# Designing a nanobody against an Aureispira SmpA/OmlA protein

The target is the lipoprotein SmpA/OmlA domain-containing protein from Aureispira.

Target sequence: MKYLIYLVLFLFLLQSCNSAPLGPSDQELSTMTRFEKWASLEAGMSEENVFRILGEPSSKRVWAGQTSYKFECFTCKTTFNKNNELWSWFGPSEKLK

Starting nanobody, numbered sequentially along the chain: QVQLVESGGGLVQAGGSLRLSCAASESIDSFNAVGWFRQAPGPEREFVATIRMFRGSTYYRNSVKGRFTISRDNAKNTVYLQMNNMKPEDTAVYYCAAQVVASSFHEENFDYWGQGTQVTVSS

Co-folded model of the target and the binder:
């Protein structure tokens, strides 16, 4: 009985460690345009996950407990709230042609 | 000029259902997202739901999750809001809105707006 309980708890912990990150997989990202990457962002994403999707930002600004990052496109930025969760963003102004 | 035309508003009793339609004058595939905002008597227009044209991802205000469903018909250039189990607090003017740029769903990031359709939920 004791060993079965430990085995079940151990297997449960292993399953918890395999959670997928939010947004596109790394494989999907290799074929996505810049517009598509920005279109895949979701509120609540971590900085780490956003940078995985968008690449590294060009600058960082902290204001009133919020953190904003600029990117290569002229108007492109992300803003994170006090809990380091993606709160708002404004992506490329380029239209599909 | 992009035009958005809402329809399907009206009076419904609490617990009832309505379906709103938003017909676009151009292909909805040209937008990043199309969605719904609402304004009750009071100061603020609030986000309700959006659907992204890329892969059809949907997003909802927490208070409507499980009750409202946003969907699209690309062939008809139309986005729908199915509203079930409606409550008096859902009473508002509902606006269809579309955004071009790949941005978060704050009101200021939507470029085109419909004229609104009244939805009233009686208790």
């Amino acid at each position: 009985m004791k060993y079965l309980i430990y085995l079940v708890l151990f297997l449960f912990l292993l399953q918890s460690c395999n959670s997928a990150p939010l947004g596109p997989s790394d494989q999907e990202l290799s074929t996505m345009t810049r517009f598509e990457k920005w279109a895949s962002l979701e509120a609540g994403m971590s900085e780490e996950n956003v940078f995985r999707i968008l690449g590294e930002p060009s600058s960082k600004r902290v204001w009133a407990g919020q953190t904003s990052y600029k990117f290569e496109c002229f108007t492109c930025k992300t803003t994170f709230n006090k809990n380091n969760e993606l709160w708002s963003w404004f992506g490329p102004s380029e239209k599909l042609k | 000029q992009v035009q958005l035309v809402e329809s399907g508003g009206g009076l419904v009793q609490a617990g009832g259902s309505l379906r709103l339609s938003c017909a676009a004058s151009e292909s909805i595939d040209s937008f990043n997202a199309v969605g719904w905002f609402r304004q009750a008597p009071g100061p603020e227009r609030e986000f309700v739901a959006t659907i992204r044209m890329f892969r059809g991802s949907t997003y909802y205000r927490n208070s409507v999750k499980g009750r409202f469903t946003i969907s699209r018909d690309n062939a008809k250039n139309t986005v729908y809001l199915q509203m079930n189990n409606m409550k008096p607090e859902d009473t508002a003017v509902y606006y269809c809105a579309a955004q071009v740029v790949a941005s978060s769903f704050h009101e200021e990031n939507f470029d085109y707006w419909g004229q609104g359709t009244q939805v009233t939920v009686s208790s």

All structures and outcomes here come from computational predictions, and none is measured.

## S103P

Problem: Could you tell me whether S103P improves the binder's affinity?

Solution: No, predicted affinity drops sharply, and the starting design remains the current lead. The binder's S103, in CDR3, rests against target F90, whereas the proline design cannot be placed reliably. Proline may distort this stretch of backbone.

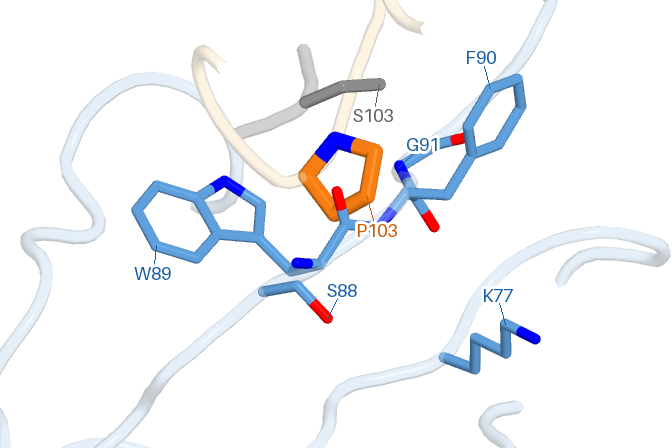
S103P overlaid on the earlier pose, with the old side chain gray, the new one orange, and target residues including W89, F90 and G91 blue. The close-ups each come from a single predicted structure, whose polar contacts are dashed; some don't hold up in repeat predictions, and the text doesn't count them.

## S103M

Problem: Does S103M make this a better binder?

Solution: No, it is predicted to make a far worse one, so serine stays. The contact with target F90 gives way to an uncertain binding mode. Methionine may be too long for the space.

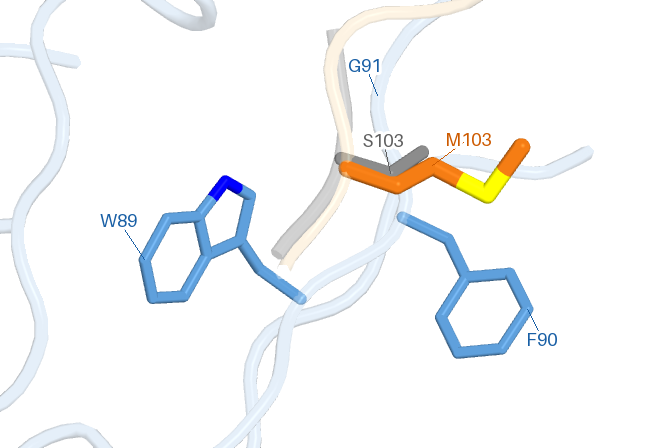
S103M beside target W89, F90 and G91.

## R52K+F54M

Problem: R52K+F54M: keep or toss?

Solution: Keep; predicted binding improves, and this becomes the current lead. In CDR2, K52 preserves arginine's hydrogen bonds to the backbone of target A39 and L41. F54 lies against target M32 and E36, while M54 meets the helical E36, A39 and S40. Flexible methionine may follow the helix better, but neither replacement can be credited alone.

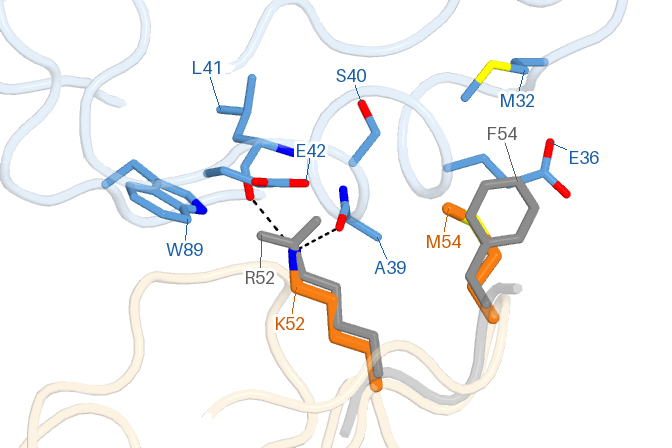
R52K+F54M with target M32, E36, A39, S40 and L41.

## S103T

Problem: Will S103T improve, impair or maintain binding?

Solution: It likely maintains binding, and the current lead stands. Threonine keeps serine's contact with target F90 and adds a hydrogen bond to the target's W89 backbone, without evident benefit. A small hydroxyl side chain seems to fit here.

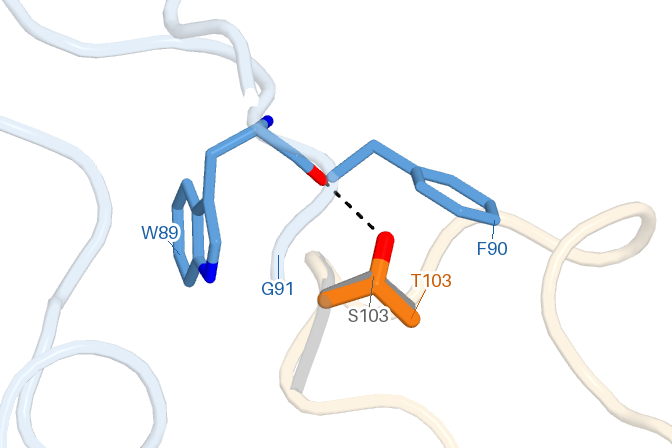
S103T next to target W89, F90 and G91.

## S103D

Problem: After S103D, does the binder bind more or less avidly?

Solution: Far less avidly, the prediction suggests, so serine stays. Serine sits against target F90, but no dependable complex emerges with aspartate. Burying a charge beside that aromatic ring is probably costly.

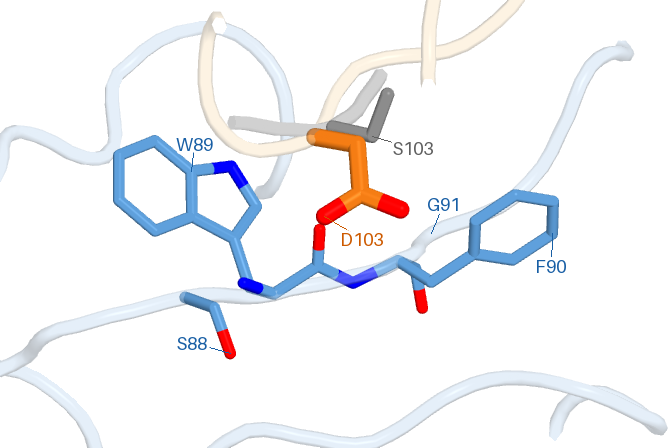
S103D overlaid on the earlier pose, near target S88, W89, F90 and G91.

## S103Y

Problem: I would appreciate your view: does S103Y make the binder stick better?

Solution: No, predicted binding is much worse, and the replacement is dropped. Tyrosine could in principle stack on target F90, which serine touches, yet the binder's placement becomes uncertain. The ring is probably too bulky.

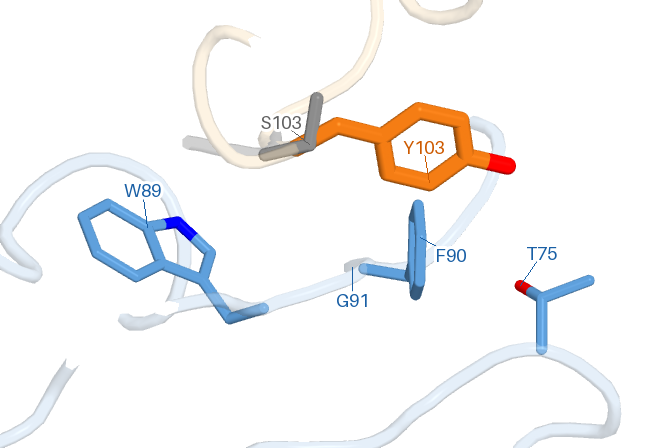
S103Y with target T75, W89, F90 and G91.

## F31G

Problem: Could you tell me whether F31G improves affinity?

Solution: No, computed affinity falls steeply, so F31 stays. This CDR1 residue only grazes target K95, which does not explain why the glycine design lacks a credible pose. Phenylalanine may support the shape of its own loop.

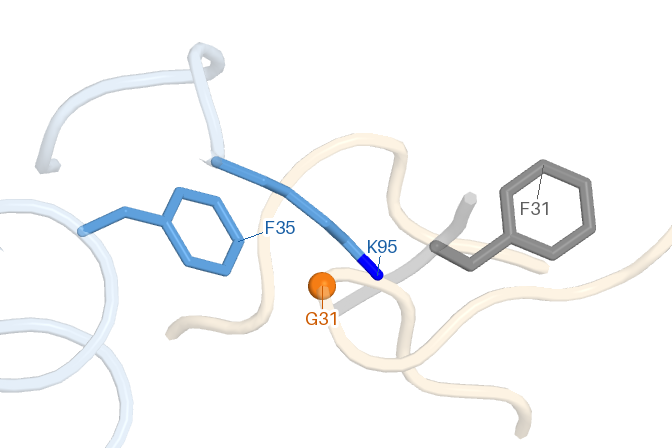
F31G overlaid on the earlier pose, with target F35 and K95.

## S104N

Problem: Does S104N make this a better binder?

Solution: No, a much worse one is predicted, and it is set aside. S104 in CDR3 nestles against target strand residues S88 and W89 and hydrogen-bonds with the W89 backbone. Asparagine leaves the complex in doubt, perhaps because its larger side chain pushes the backbones apart.

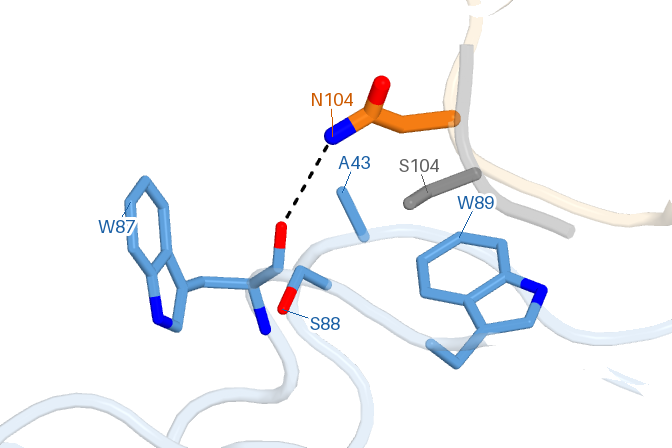
S104N among target A43, W87, S88 and W89.

## S30Y+A102S

Problem: S30Y+A102S: keep or toss?

Solution: Toss; predicted binding worsens greatly, with no trustworthy pose. In the current lead, S30 of CDR1 brushes target K95. A102 of CDR3 tucks against the target's helical F35, W38 and A39, and its backbone hydrogen-bonds with target G91 and P92. A hydroxyl may suit that nonpolar pocket poorly, though either replacement could be responsible.

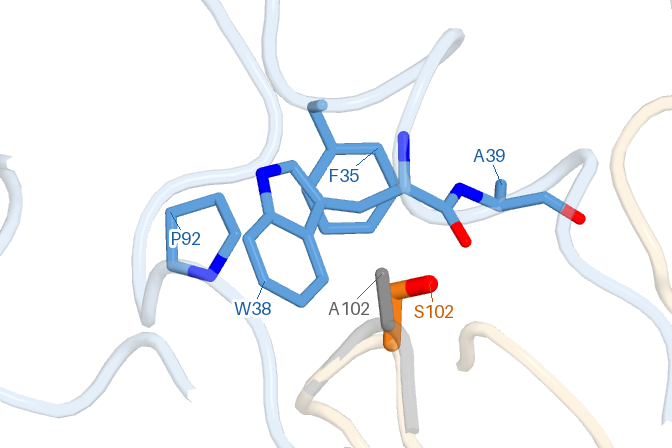
A102S with target F35, W38, A39 and P92.

## A102F

Problem: Will A102F improve, impair or maintain binding?

Solution: It likely impairs binding severely, so alanine stays. Alanine's methyl group fits against target F35, W38 and A39, while the phenylalanine design finds no convincing placement. The pocket appears too small for a ring, even a hydrophobic one.

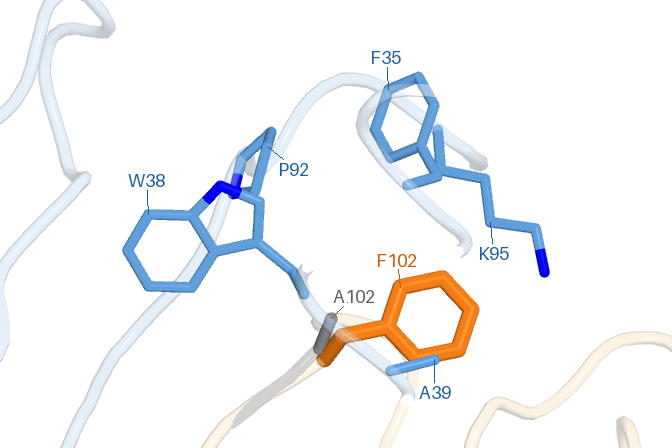
A102F near target F35, W38, A39 and P92.

## S103K

Problem: After S103K, does the binder bind more or less avidly?

Solution: Much less avidly in the prediction, and serine is retained. Its packing against target F90 is replaced by an unreliable pose. As with methionine and tyrosine, size is a plausible cause, and burying lysine's charge may add to the cost.

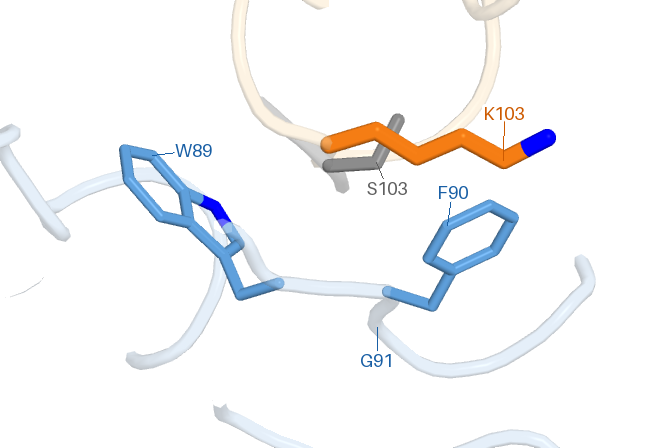
S103K beside target W89, F90 and G91.

## N109Y

Problem: In your view, does N109Y make the binder stick better?

Solution: Yes, modelled binding improves, and N109Y joins the current lead. Asparagine at this CDR3 position hardly reaches target W89 and F90, whereas tyrosine settles against F90. The larger aromatic side chain probably covers more of the strand's hydrophobic surface.

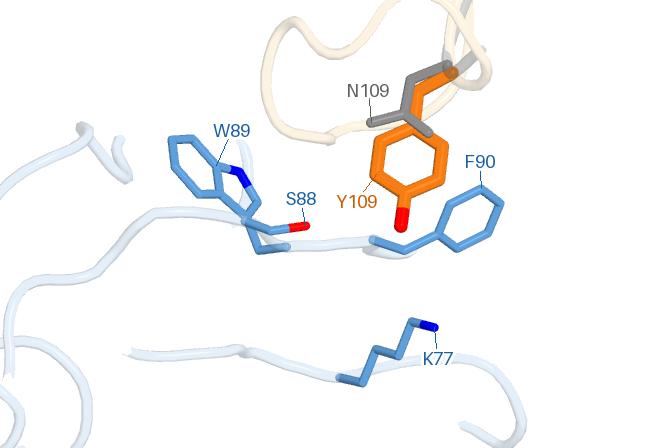
N109Y with target K77, S88, W89 and F90.

## S30Y+A102G

Problem: Could you tell me whether S30Y+A102G improves affinity?

Solution: No, predicted affinity drops sharply, and both replacements are discarded. The binder's S30 only skims target K95, while its A102 sits against target F35, W38 and A39; the new design has no clear binding mode. Glycine removes the methyl group and may loosen CDR3. However, S30Y accompanies both A102S and A102G, so it could account for either loss.

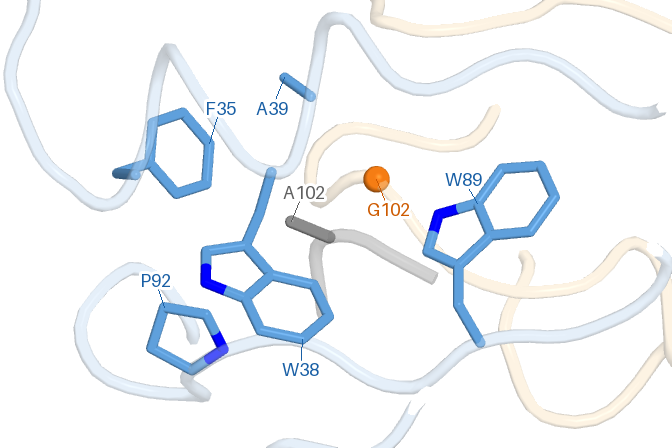
A102G among target F35, W38, A39, W89 and P92.

## M54Q+Y59K

Problem: Does M54Q+Y59K make this a better binder?

Solution: No, predicted binding is about the same, so the current lead stands. In CDR2, Q54 keeps methionine's contact with target E36 but loses A39 and S40, and K59 gives up tyrosine's packing against target E42. Those contacts seem dispensable, unless the replacements offset each other.

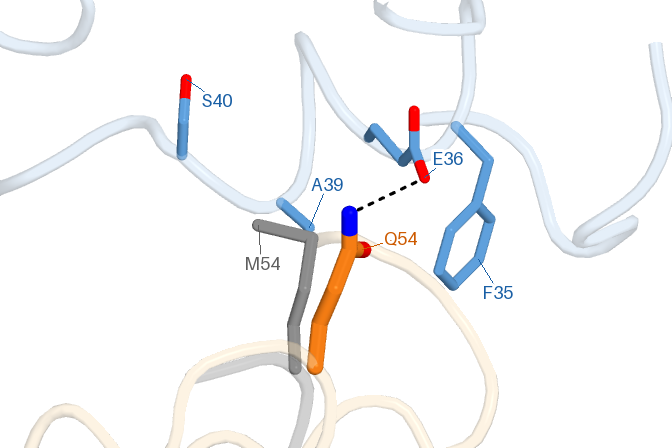
M54Q with target F35, E36, A39 and S40.

## D29A+N32G

Problem: D29A+N32G: keep or toss?

Solution: Toss; computed binding is far worse, and the complex becomes uncertain. In CDR1, D29 makes only glancing contact with target K95, while N32 leans on target F35. Losing that packing or loosening the loop could be the cause, but the two replacements' effects cannot be separated.

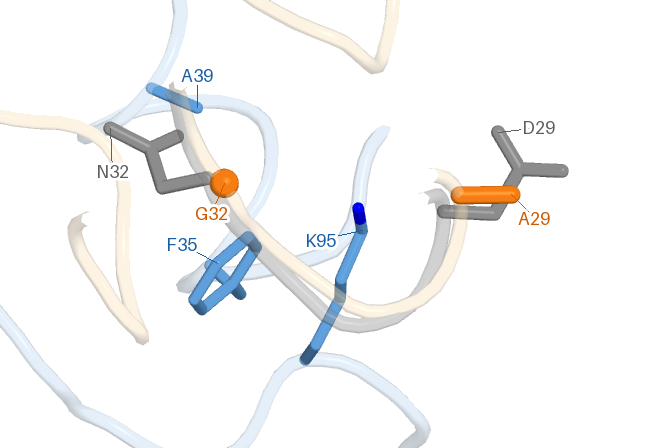
D29A+N32G overlaid on the earlier pose, with target F35, A39 and K95.

## V101Y

Problem: Will V101Y improve, impair or maintain binding?

Solution: It is expected to improve binding, and it joins the current lead. Valine in CDR3 contacts target F90, G91 and S93; tyrosine contacts F90, P92 and S93. Aromatic rings often pack well against proline, so reaching P92 in the target's loop may explain the gain.

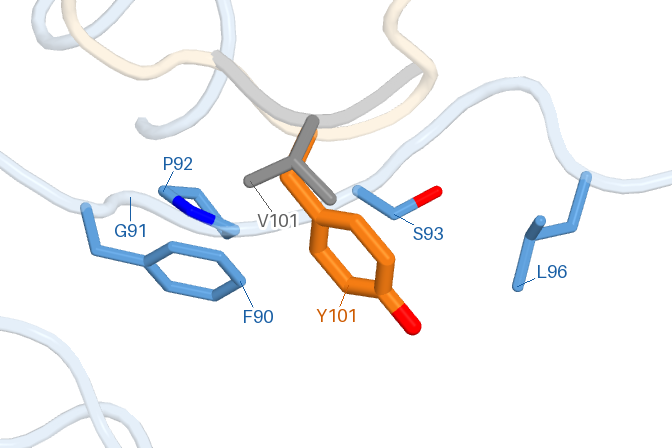
V101Y beside target F90, G91, P92 and S93.

## D111Q

Problem: After D111Q, does the binder bind more or less avidly?

Solution: Apparently neither; predicted binding looks unchanged, and D111 stays. Neither side chain at this CDR3 position touches the target consistently. The binder's Y109 gains a hydrogen bond to target S88, but this brings no clear advantage.

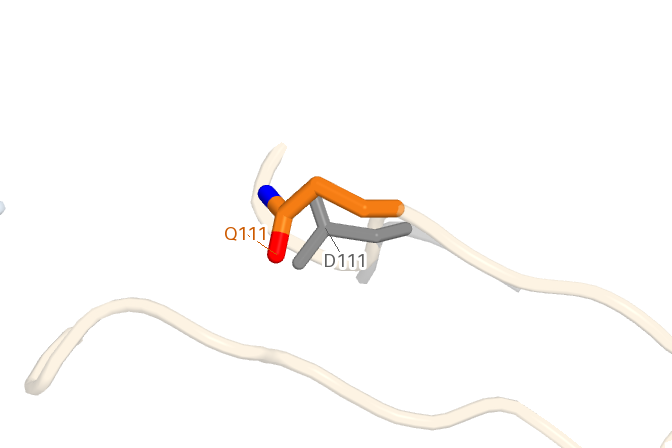
D111Q, with no target residue close enough to be drawn.

## S30A

Problem: I would welcome your view: does S30A make the binder stick better?

Solution: No, modelled binding stays roughly where it was, and the current lead is unchanged. S30 now lightly touches target K97, and alanine makes no lasting contact. The hydroxyl seems to contribute little at this edge of the interface.

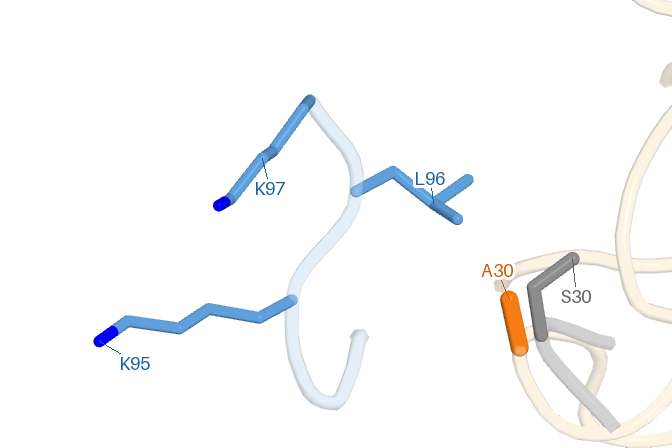
S30A near target K95, L96 and K97.

## S104T

Problem: Could you tell me whether S104T improves affinity?

Solution: No, predicted affinity falls steeply, so serine stays. S104 lies against target S88 and W89 and pairs with the W89 backbone, whereas the threonine design cannot be positioned with confidence. Threonine keeps a hydroxyl, so its extra methyl group probably crowds a site that also seems too tight for asparagine.

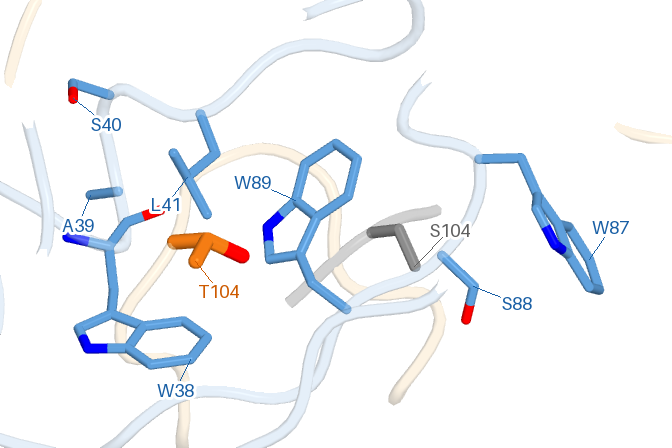
S104T overlaid on the earlier pose, with target residues including W38, A39, S88 and W89.

## The final design

The best design carries R52K+F54M+N109Y+V101Y. It is predicted to bind far better than the starting nanobody, and its interface is modelled with confidence.

Final sequence: QVQLVESGGGLVQAGGSLRLSCAASESIDSFNAVGWFRQAPGPEREFVATIKMMRGSTYYRNSVKGRFTISRDNAKNTVYLQMNNMKPEDTAVYYCAAQVYASSFHEEYFDYWGQGTQVTVSS

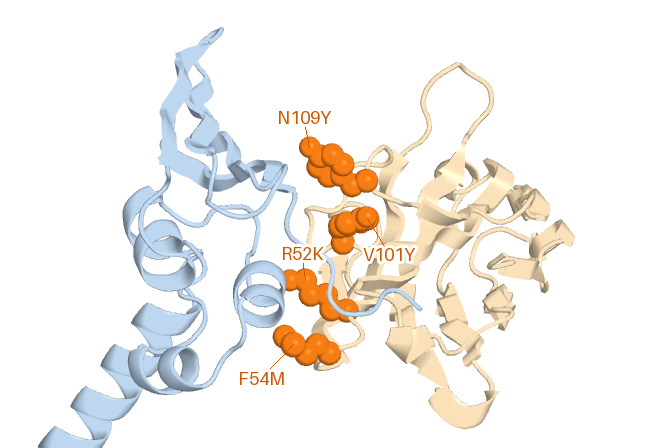
The whole final complex, with the target pale blue, the binder pale orange and the side chains that differ from the start as orange spheres.

## What this target wants from a binder

The predictions favor a CDR3 that runs along the target from W87 to P92, with binder A102, S103, S104 and H106 hydrogen-bonding to the target's backbone. The middle of this stretch does best with small side chains: alanine at 102 against target F35, W38 and A39, serine or threonine at 103 beside target F90, and serine at 104 against target S88 and W89.

On either side, they favor aromatic bulk. Tyrosines at binder positions 101 and 109 both meet target F90, and Y101 also reaches target P92. In CDR2, K52 and M54 are favored as a pair, with lysine donating hydrogen bonds to the target's backbone and methionine lying along its helix.

The predictions argue against proline, charged or large residues at binder position 103, a large ring at 102, and even modest enlargement at 104. They also favor keeping F31 and, less certainly, D29 and N32 in CDR1, where both designs that introduce glycine fare far worse.